Side-chain replacements in an antibody Fv modelled against a yeast protease propeptide/inhibitor

The target was a protease propeptide/inhibitor from Saccharomycetales, possibly a single domain of the full protein, with the sequence: MSQPSKSSFIFRCKESTGDEELSKLKQDVVGKGGTITHEYTLFKGFAATLPEDSVTALEEHPHIEAVEKDQEVKIQ

Its site was a patch of strands and adjoining loops, addressed by an antibody Fv with a heavy chain (HC) and a light chain (LC). The starting sequences were: VH: EVQLVQSGPELKKPGASVKVSCKASGYTFTDLDINWVRQAPGQGLEWMGWILSGMSRPTYADDFKGRFVFSLDTSVSTAYLQISSLKAEDTAVYYCERSGEPDNWGQGTLVTVSS VL: DIQVTQSPSSLSASVGDRVTITCITSTDVGEDLNWYQQKPGKVPKLLISGASTLQPGVPSRFSGSGSGTDFTLTISSLQPEDVATYYCLQNYGFTFTFGQGTKVEIK

Folding the sequences together gives this model.
């Protein structure tokens, strides 16, 4: 069984991104097996969980400005 | 209309701690995505960092990694800033702020640290 | 963190003068630069987002321009109520930085 683990990521879109393009981008994330977990007001963007190997293609998306992996605190 | 109401002014001695609250109130407010901004007397604005709903950790500007801790209590729609081991240079007005049109700022909390 | 240099630190101008304030960022921030106004004794107020988008209710004499690393706030005809300190904020990515501020006064 060789499935990539899912992690949380923050996606910041370029401020020029329209509402229609943002909605399509979120649909693309869901289509790649992701789940939108939060939408932000401090910047145009969202948080999602998705397989780590799916993130690389999204980082190159024309409307994506930056992607940061949310670092989870490990529970011992 | 969303409002951010901060706790009242604090007078502290060096070495003490302080916890500033920022309560969000309004009709449809469910998420606490809050910036914290510092302004020392007569000085400019400094972005301290933010705390975003849905994230495991706050983000801090480089100068605010350490003694400054942001937290949220979503059950009471309140964000907190805690400063430990207070120093004289921590004397400032501390603002909470939420983006929007218009942007929403708390009224500021003056923290004075003097011996 | 991205460095932001704002100039001038202060200026004094007459009513009706054209005023320009400049922010330069250490790295390319695209159009991710906001301008804030803080009048004496008041909390800051967002004037311009995304380098050039004027916020609702802000007088049309305010404008912003620039992209990349060089940004300008312009007041086309200074008014008495514009006495304030102005700040830029770069908000690229996930960490933000204010400029040092520009205090604008009427002479």
């Amino acid at each position: 069984m060789s499935q990539p683990s899912k992690s949380s990521f923050i996606f910041r879109c370029k401020e020029s991104t329209g509402d229609e393009e943002l909605s399509k981008l979120k649909q693309d994330v869901v289509g790649k097996g992701g789940t939108i977990t939060h939408e932000y007001t401090l910047f145009k963007g969202f948080a999602a969980t998705l397989p780590e190997d799916s993130v690389t293609a999204l980082e190159e998306h024309p409307h994506i400005e930056a992607v940061e992996k949310d670092q989870e605190v490990k529970i011992q | 209309e969303v409002q951010l109401v901060q706790s009242g002014p604090e007078l502290k001695k060096p070495g003490a701690s302080v916890k500033v609250s920022c309560k969000a109130s309004g009709y449809t407010f469910t998420d606490l995505d809050i910036n914290w901004v510092r302004q020392a007397p007569g000085q400019g604005l400094e972005w301290m960092g933010w705390i975003l709903s849905g994230m495991s950790r706050p983000t801090y500007a480089d100068d605010f990694k350490g003694r400054f801790v942001f937290s949220l209590d979503t059950s009471v729609s309140t964000a907190y800033l805690q400063i430990s081991s207070l120093k004289a240079e921590d004397t400032a007005v501390y603002y909470c702020e939420r983006s929007g049109e218009p942007d929403n700022w708390g009224q500021g909390t003056l923290v004075t640290v003097s011996s | 963190d991205i460095q932001v240099t704002q100039s001038p630190s202060s200026l004094s101008a007459s009513v009706g003068d054209r005023v320009t304030i400049t922010c330069i960022t250490s790295t390319d921030v695209g159009e991710d630069l906001n301008w804030y106004q803080q009048k004496p004794g008041k909390v800051p107020k967002l004037l311009i987002s995304g380098a050039s988008t004027l916020q609702p209710g802000v007088p049309s004499r305010f404008s912003g321009s620039g992209s990349g690393t060089d940004f300008t706030l312009t007041i086309s005809s200074l008014q008495p109520e514009d006495v304030a300190t102005y700040y830029c904020l770069q908000n690229y990515g996930f960490t933000f930085t204010f400029g040092q501020g520009t205090k604008v006064e009427i002479k």

Numbering is sequential along each chain shown, not by an antibody scheme. The target site combined nonpolar I10, L42, F43 and A66 with the H38 to T41 stretch and charged residues including R12, E15, E65 and D70. All structures were computer models, and effects on binding were predicted from them, not measured.

The first design carried LC F94->R in CDR-L3 and ranked far worse than the start. The phenylalanine had rested against target I10, R12, F43, A66, V67 and E68, whereas the arginine variant could not be placed reliably. A positive charge probably suited neither the nonpolar surface nor the neighbouring target R12.

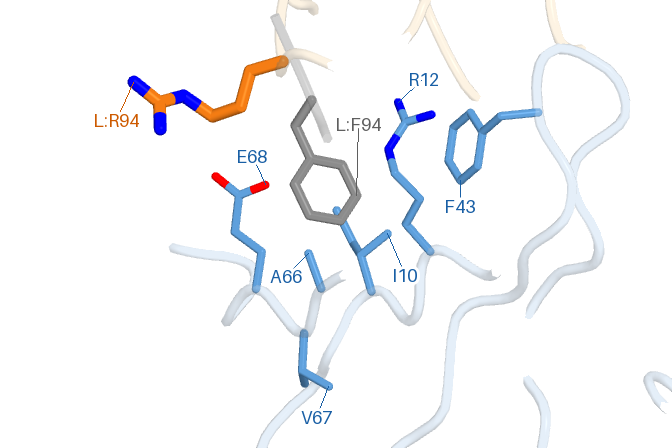
LC F94->R, with the old side chain in gray, the new one in orange, and target I10, R12, F43, A66, V67 and E68 in blue. These views use one predicted model apiece and draw its polar contacts as dashes; the discussion ignores those that don't recur across predictions.

HC D33->A, in CDR-H1, was predicted to destabilize the complex greatly. The aspartate had hydrogen-bonded to target H38 and touched target L42. No dependable binding geometry emerged with alanine, which suggested that a polar group was needed here.

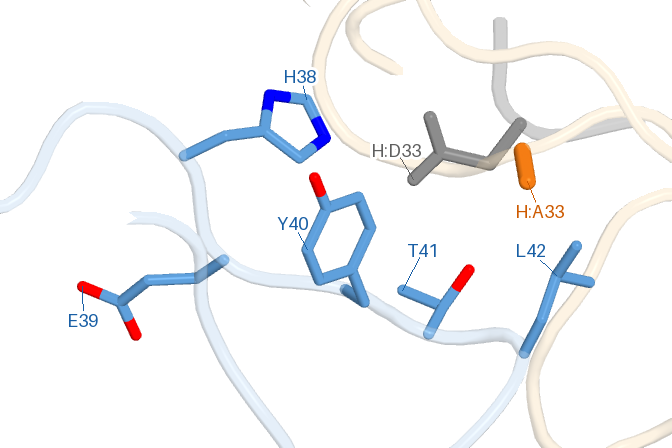
HC D33->A, laid onto the earlier design's pose, with target H38, E39, Y40, T41 and L42.

With HC L52->F in CDR-H2, predicted binding was reduced, and the start remained the running best. Leucine had fitted against target Y40, L42 and F43. The variant's placement was uncertain, but the larger, rigid ring may have been hard to accommodate among them.

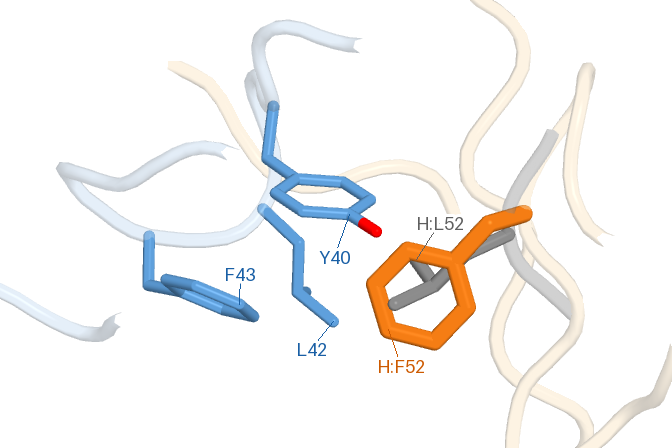
HC L52->F beside target Y40, L42 and F43.

The design with LC N91->I in CDR-L3 ranked better and became the running best. Isoleucine kept the backbone hydrogen bond to target R12 and added packing against target E15. Hydrogen bonds also appeared from the HC G54 backbone to target Y40, from HC S99 to the target T41 backbone, and from LC D32 to the target E15 backbone. Because the original bond used the main chain, the side chain was presumably free to become a better packing surface.

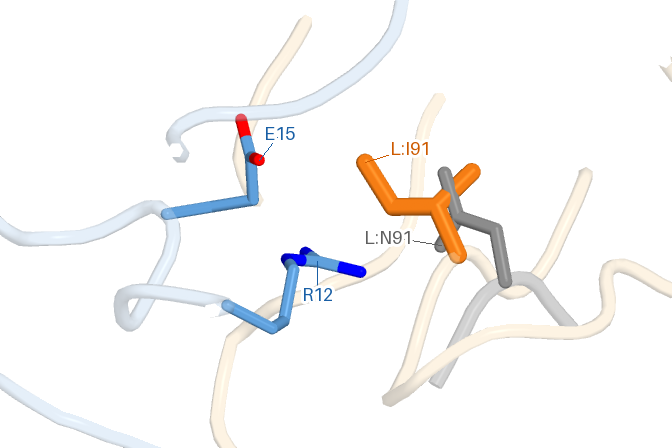
LC N91->I with target R12 and E15.

LC D32->S, made in CDR-L1 of this new running best, had a negative predicted effect. Aspartate had formed a salt bridge with target R12 and had both packed against target E15 and bonded to its backbone, although it lay near the like charge of target E65. Serine exchanged all this for a hydrogen bond to target E65, and the HC G54 bond was lost. The salt bridge and E15 contacts apparently outweighed any repulsion.

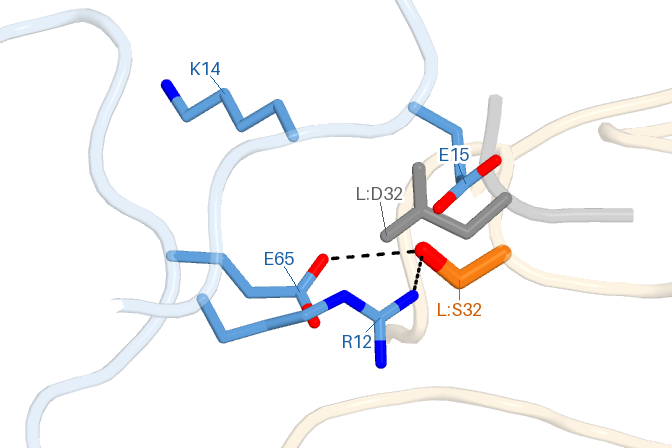
LC D32->S among target R12, K14, E15 and E65.

The design carrying HC L52->V was predicted to bind worse. Valine touched target H38 and Y40 but no longer reached L42 or F43. HC W50 gained contact with target Y40, while HC G54 lost its bond to that residue. Since phenylalanine had also ranked worse, the position seemed to favor the size and shape of leucine.

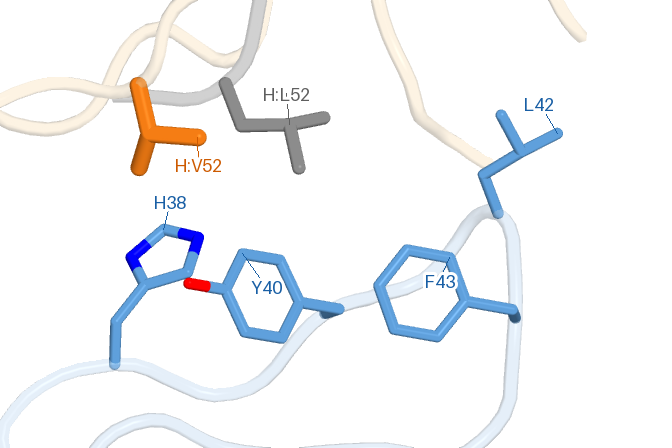
HC L52->V with target H38, Y40, L42 and F43.

HC S99->D, in CDR-H3, left predicted binding essentially unchanged and was not kept. Aspartate still lay against target T41 and L42 but lacked serine's hydrogen bond to the T41 backbone. The HC G54 bond and the contact of HC L52 with target L42 also disappeared, so these interactions were probably minor or compensated.

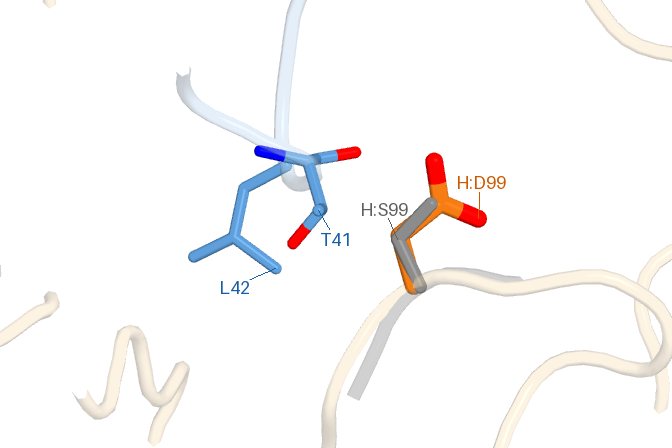
HC S99->D next to target T41 and L42.

With HC N35->G in CDR-H1, the design ranked about level with the running best, which stood. Both residues only grazed target L42, consistent with a peripheral role. Nearby, HC D33 traded its bond to target H38 for packing against target Y40 and a bond to the T41 backbone, and HC D31 bonded to the target E39 backbone. The HC G54 bond and the HC L52 contact with target L42 were again lost.

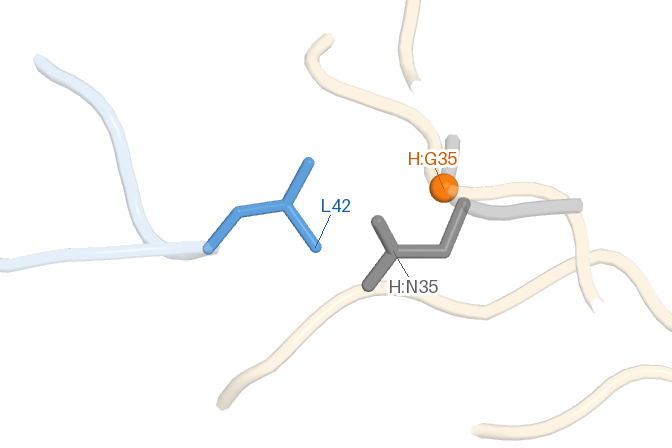
HC N35->G near target L42.

LC G93->Q, in CDR-L3, was predicted to stabilize the complex and was carried forward with LC I91. The backbone hydrogen bonds to target R12 and E65 persisted, and the new side chain lay against target E65 and A66, plausibly covering surface that glycine had left open. HC D33 shifted from target H38 to pack against Y40 and bond to the side chain and backbone of T41. The HC G54 bond and the HC L52 contact with target L42 were given up, again suggesting that neither was essential.

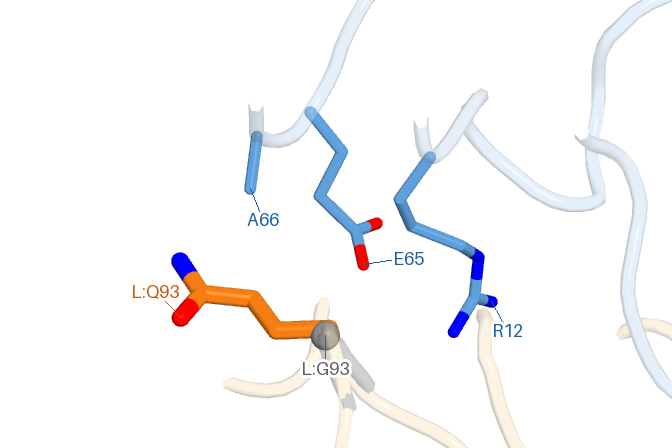
LC G93->Q with target R12, E65 and A66.

After HC W50->F in CDR-H2, predicted binding was improved, and the replacement joined the running best. Both rings packed against target L42 and F43, while LC F94 gained contact with target F43 and lost it with V67. The smaller ring may have let the two chains settle more closely around target F43, though the contacts alone did not clearly explain the gain.

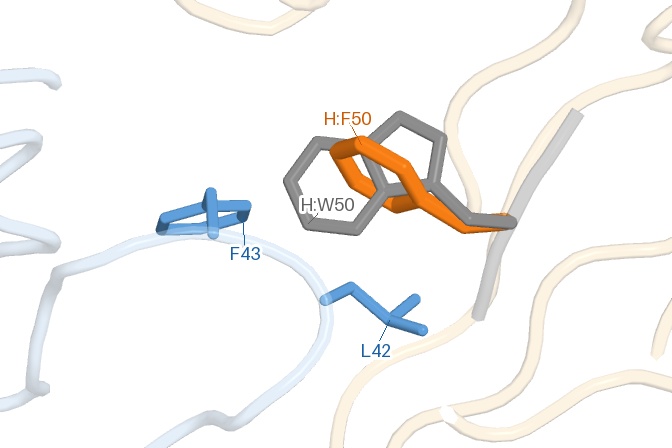
HC W50->F beside target L42 and F43.

The next design, LC D32->G, ranked worse. Glycine made only glancing contact with target E15, giving up the bond to its backbone and the salt bridge to target R12. HC D31 also lost its bond to the target E39 backbone. As with serine, removing the carboxylate was the likely cost.

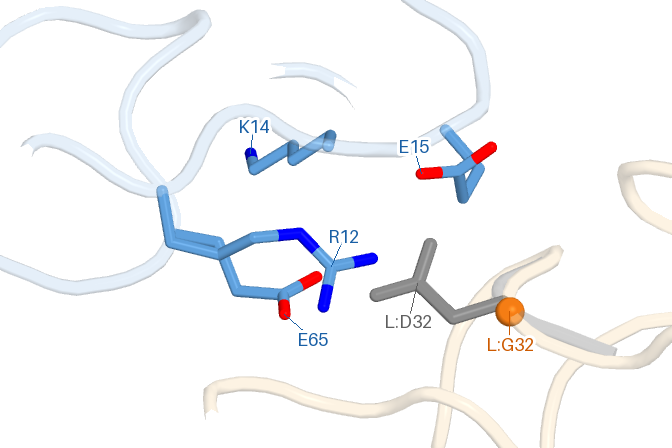
LC D32->G among target R12, K14, E15 and E65.

For HC S99->T, the predicted effect was neutral, and serine was retained. Threonine preserved the bond that the main chain at this position now made to target T41, along with packing against target L42. Neither it nor HC D33 still packed against target T41, and HC D31 lost a hydrogen bond to target H38. Together with the aspartate result, this suggested tolerance of small polar residues.

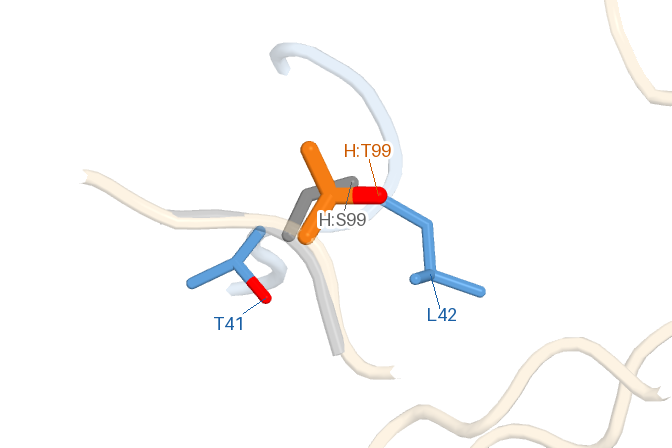
HC S99->T next to target T41 and L42.

LC Y92->R, in CDR-L3, sharply reduced predicted binding. Tyrosine had leaned against target E65, and the arginine variant yielded no trustworthy model of the complex. Although a nearby glutamate might seem to invite a positive charge, loss of the ring or repulsion from target R12 may have mattered more.

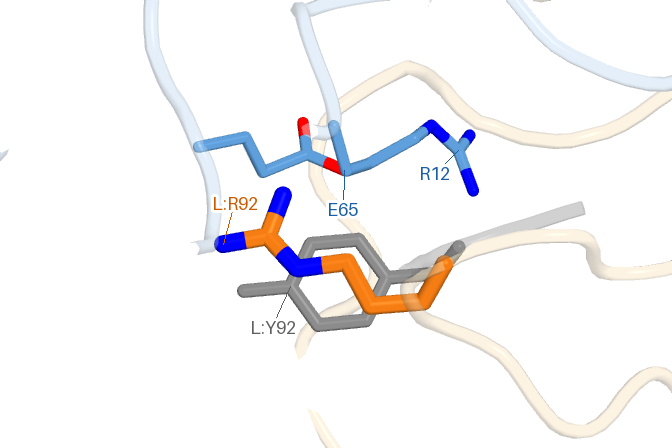
LC Y92->R with target R12 and E65.

The design with LC F94->Y was predicted to bind far worse. Tyrosine retained packing against target I10, R12, F43, A66 and E68 and added hydrogen bonds to the I10 and A66 backbones. Elsewhere, HC D33 returned to target H38 at the expense of its Y40 packing and a T41 bond, HC D31 lost its bond to target E39, and HC L52 regained target L42. The local contacts did not explain so large a penalty. Burying a hydroxyl may have been costly, which would agree with the poor result for arginine here.

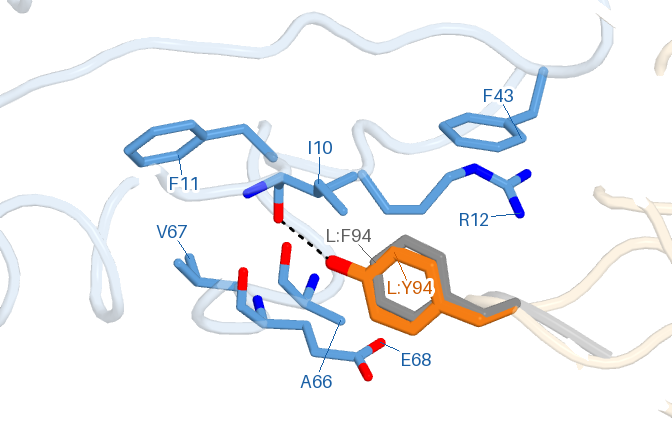
LC F94->Y with target I10, F11, R12, F43, A66, V67 and E68.

LC Y92->F made no appreciable difference to predicted binding and was not adopted. Phenylalanine lay against target E65 as tyrosine had. Read alongside the arginine replacement, this implied that the ring mattered and the hydroxyl was dispensable.

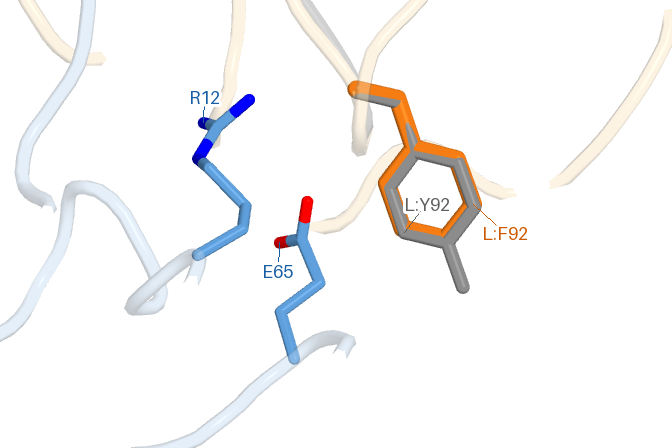
LC Y92->F with target R12 and E65.

The best design overall combined LC N91->I, LC G93->Q and HC W50->F. It ranked far better than the start, and its interface was modelled with confidence. Its sequences were: VH: EVQLVQSGPELKKPGASVKVSCKASGYTFTDLDINWVRQAPGQGLEWMGFILSGMSRPTYADDFKGRFVFSLDTSVSTAYLQISSLKAEDTAVYYCERSGEPDNWGQGTLVTVSS VL: DIQVTQSPSSLSASVGDRVTITCITSTDVGEDLNWYQQKPGKVPKLLISGASTLQPGVPSRFSGSGSGTDFTLTISSLQPEDVATYYCLQIYQFTFTFGQGTKVEIK

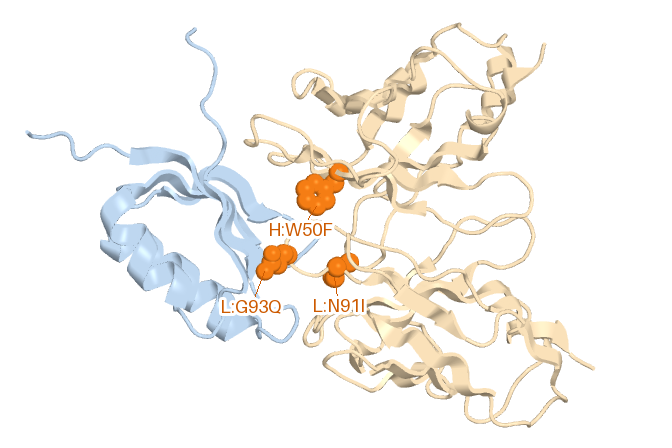
The final complex, with the target in pale blue, the binder in pale orange, and the side chains that differ from the start as orange spheres.

Overall, the predictions favored nonpolar side chains of well-matched size around target F43. These were phenylalanine at LC 94, which also covered target I10 and A66, phenylalanine over tryptophan at HC 50, and leucine at HC 52. They favored aspartates as polar anchors, with LC D32 paired to target R12 and HC D33 hydrogen-bonded to the target T41 and L42 loop. In CDR-L3, they preferred isoleucine at LC 91 and glutamine at LC 93, which added packing while preserving backbone bonds, and an aromatic ring at LC 92 against target E65. HC 99 tolerated small polar alternatives, and HC 35 tolerated glycine. The changes to avoid were removal of either anchoring aspartate, a larger or smaller residue at HC 52, arginine at LC 92 or LC 94, and a hydroxyl on the LC 94 ring, even though it added hydrogen bonds.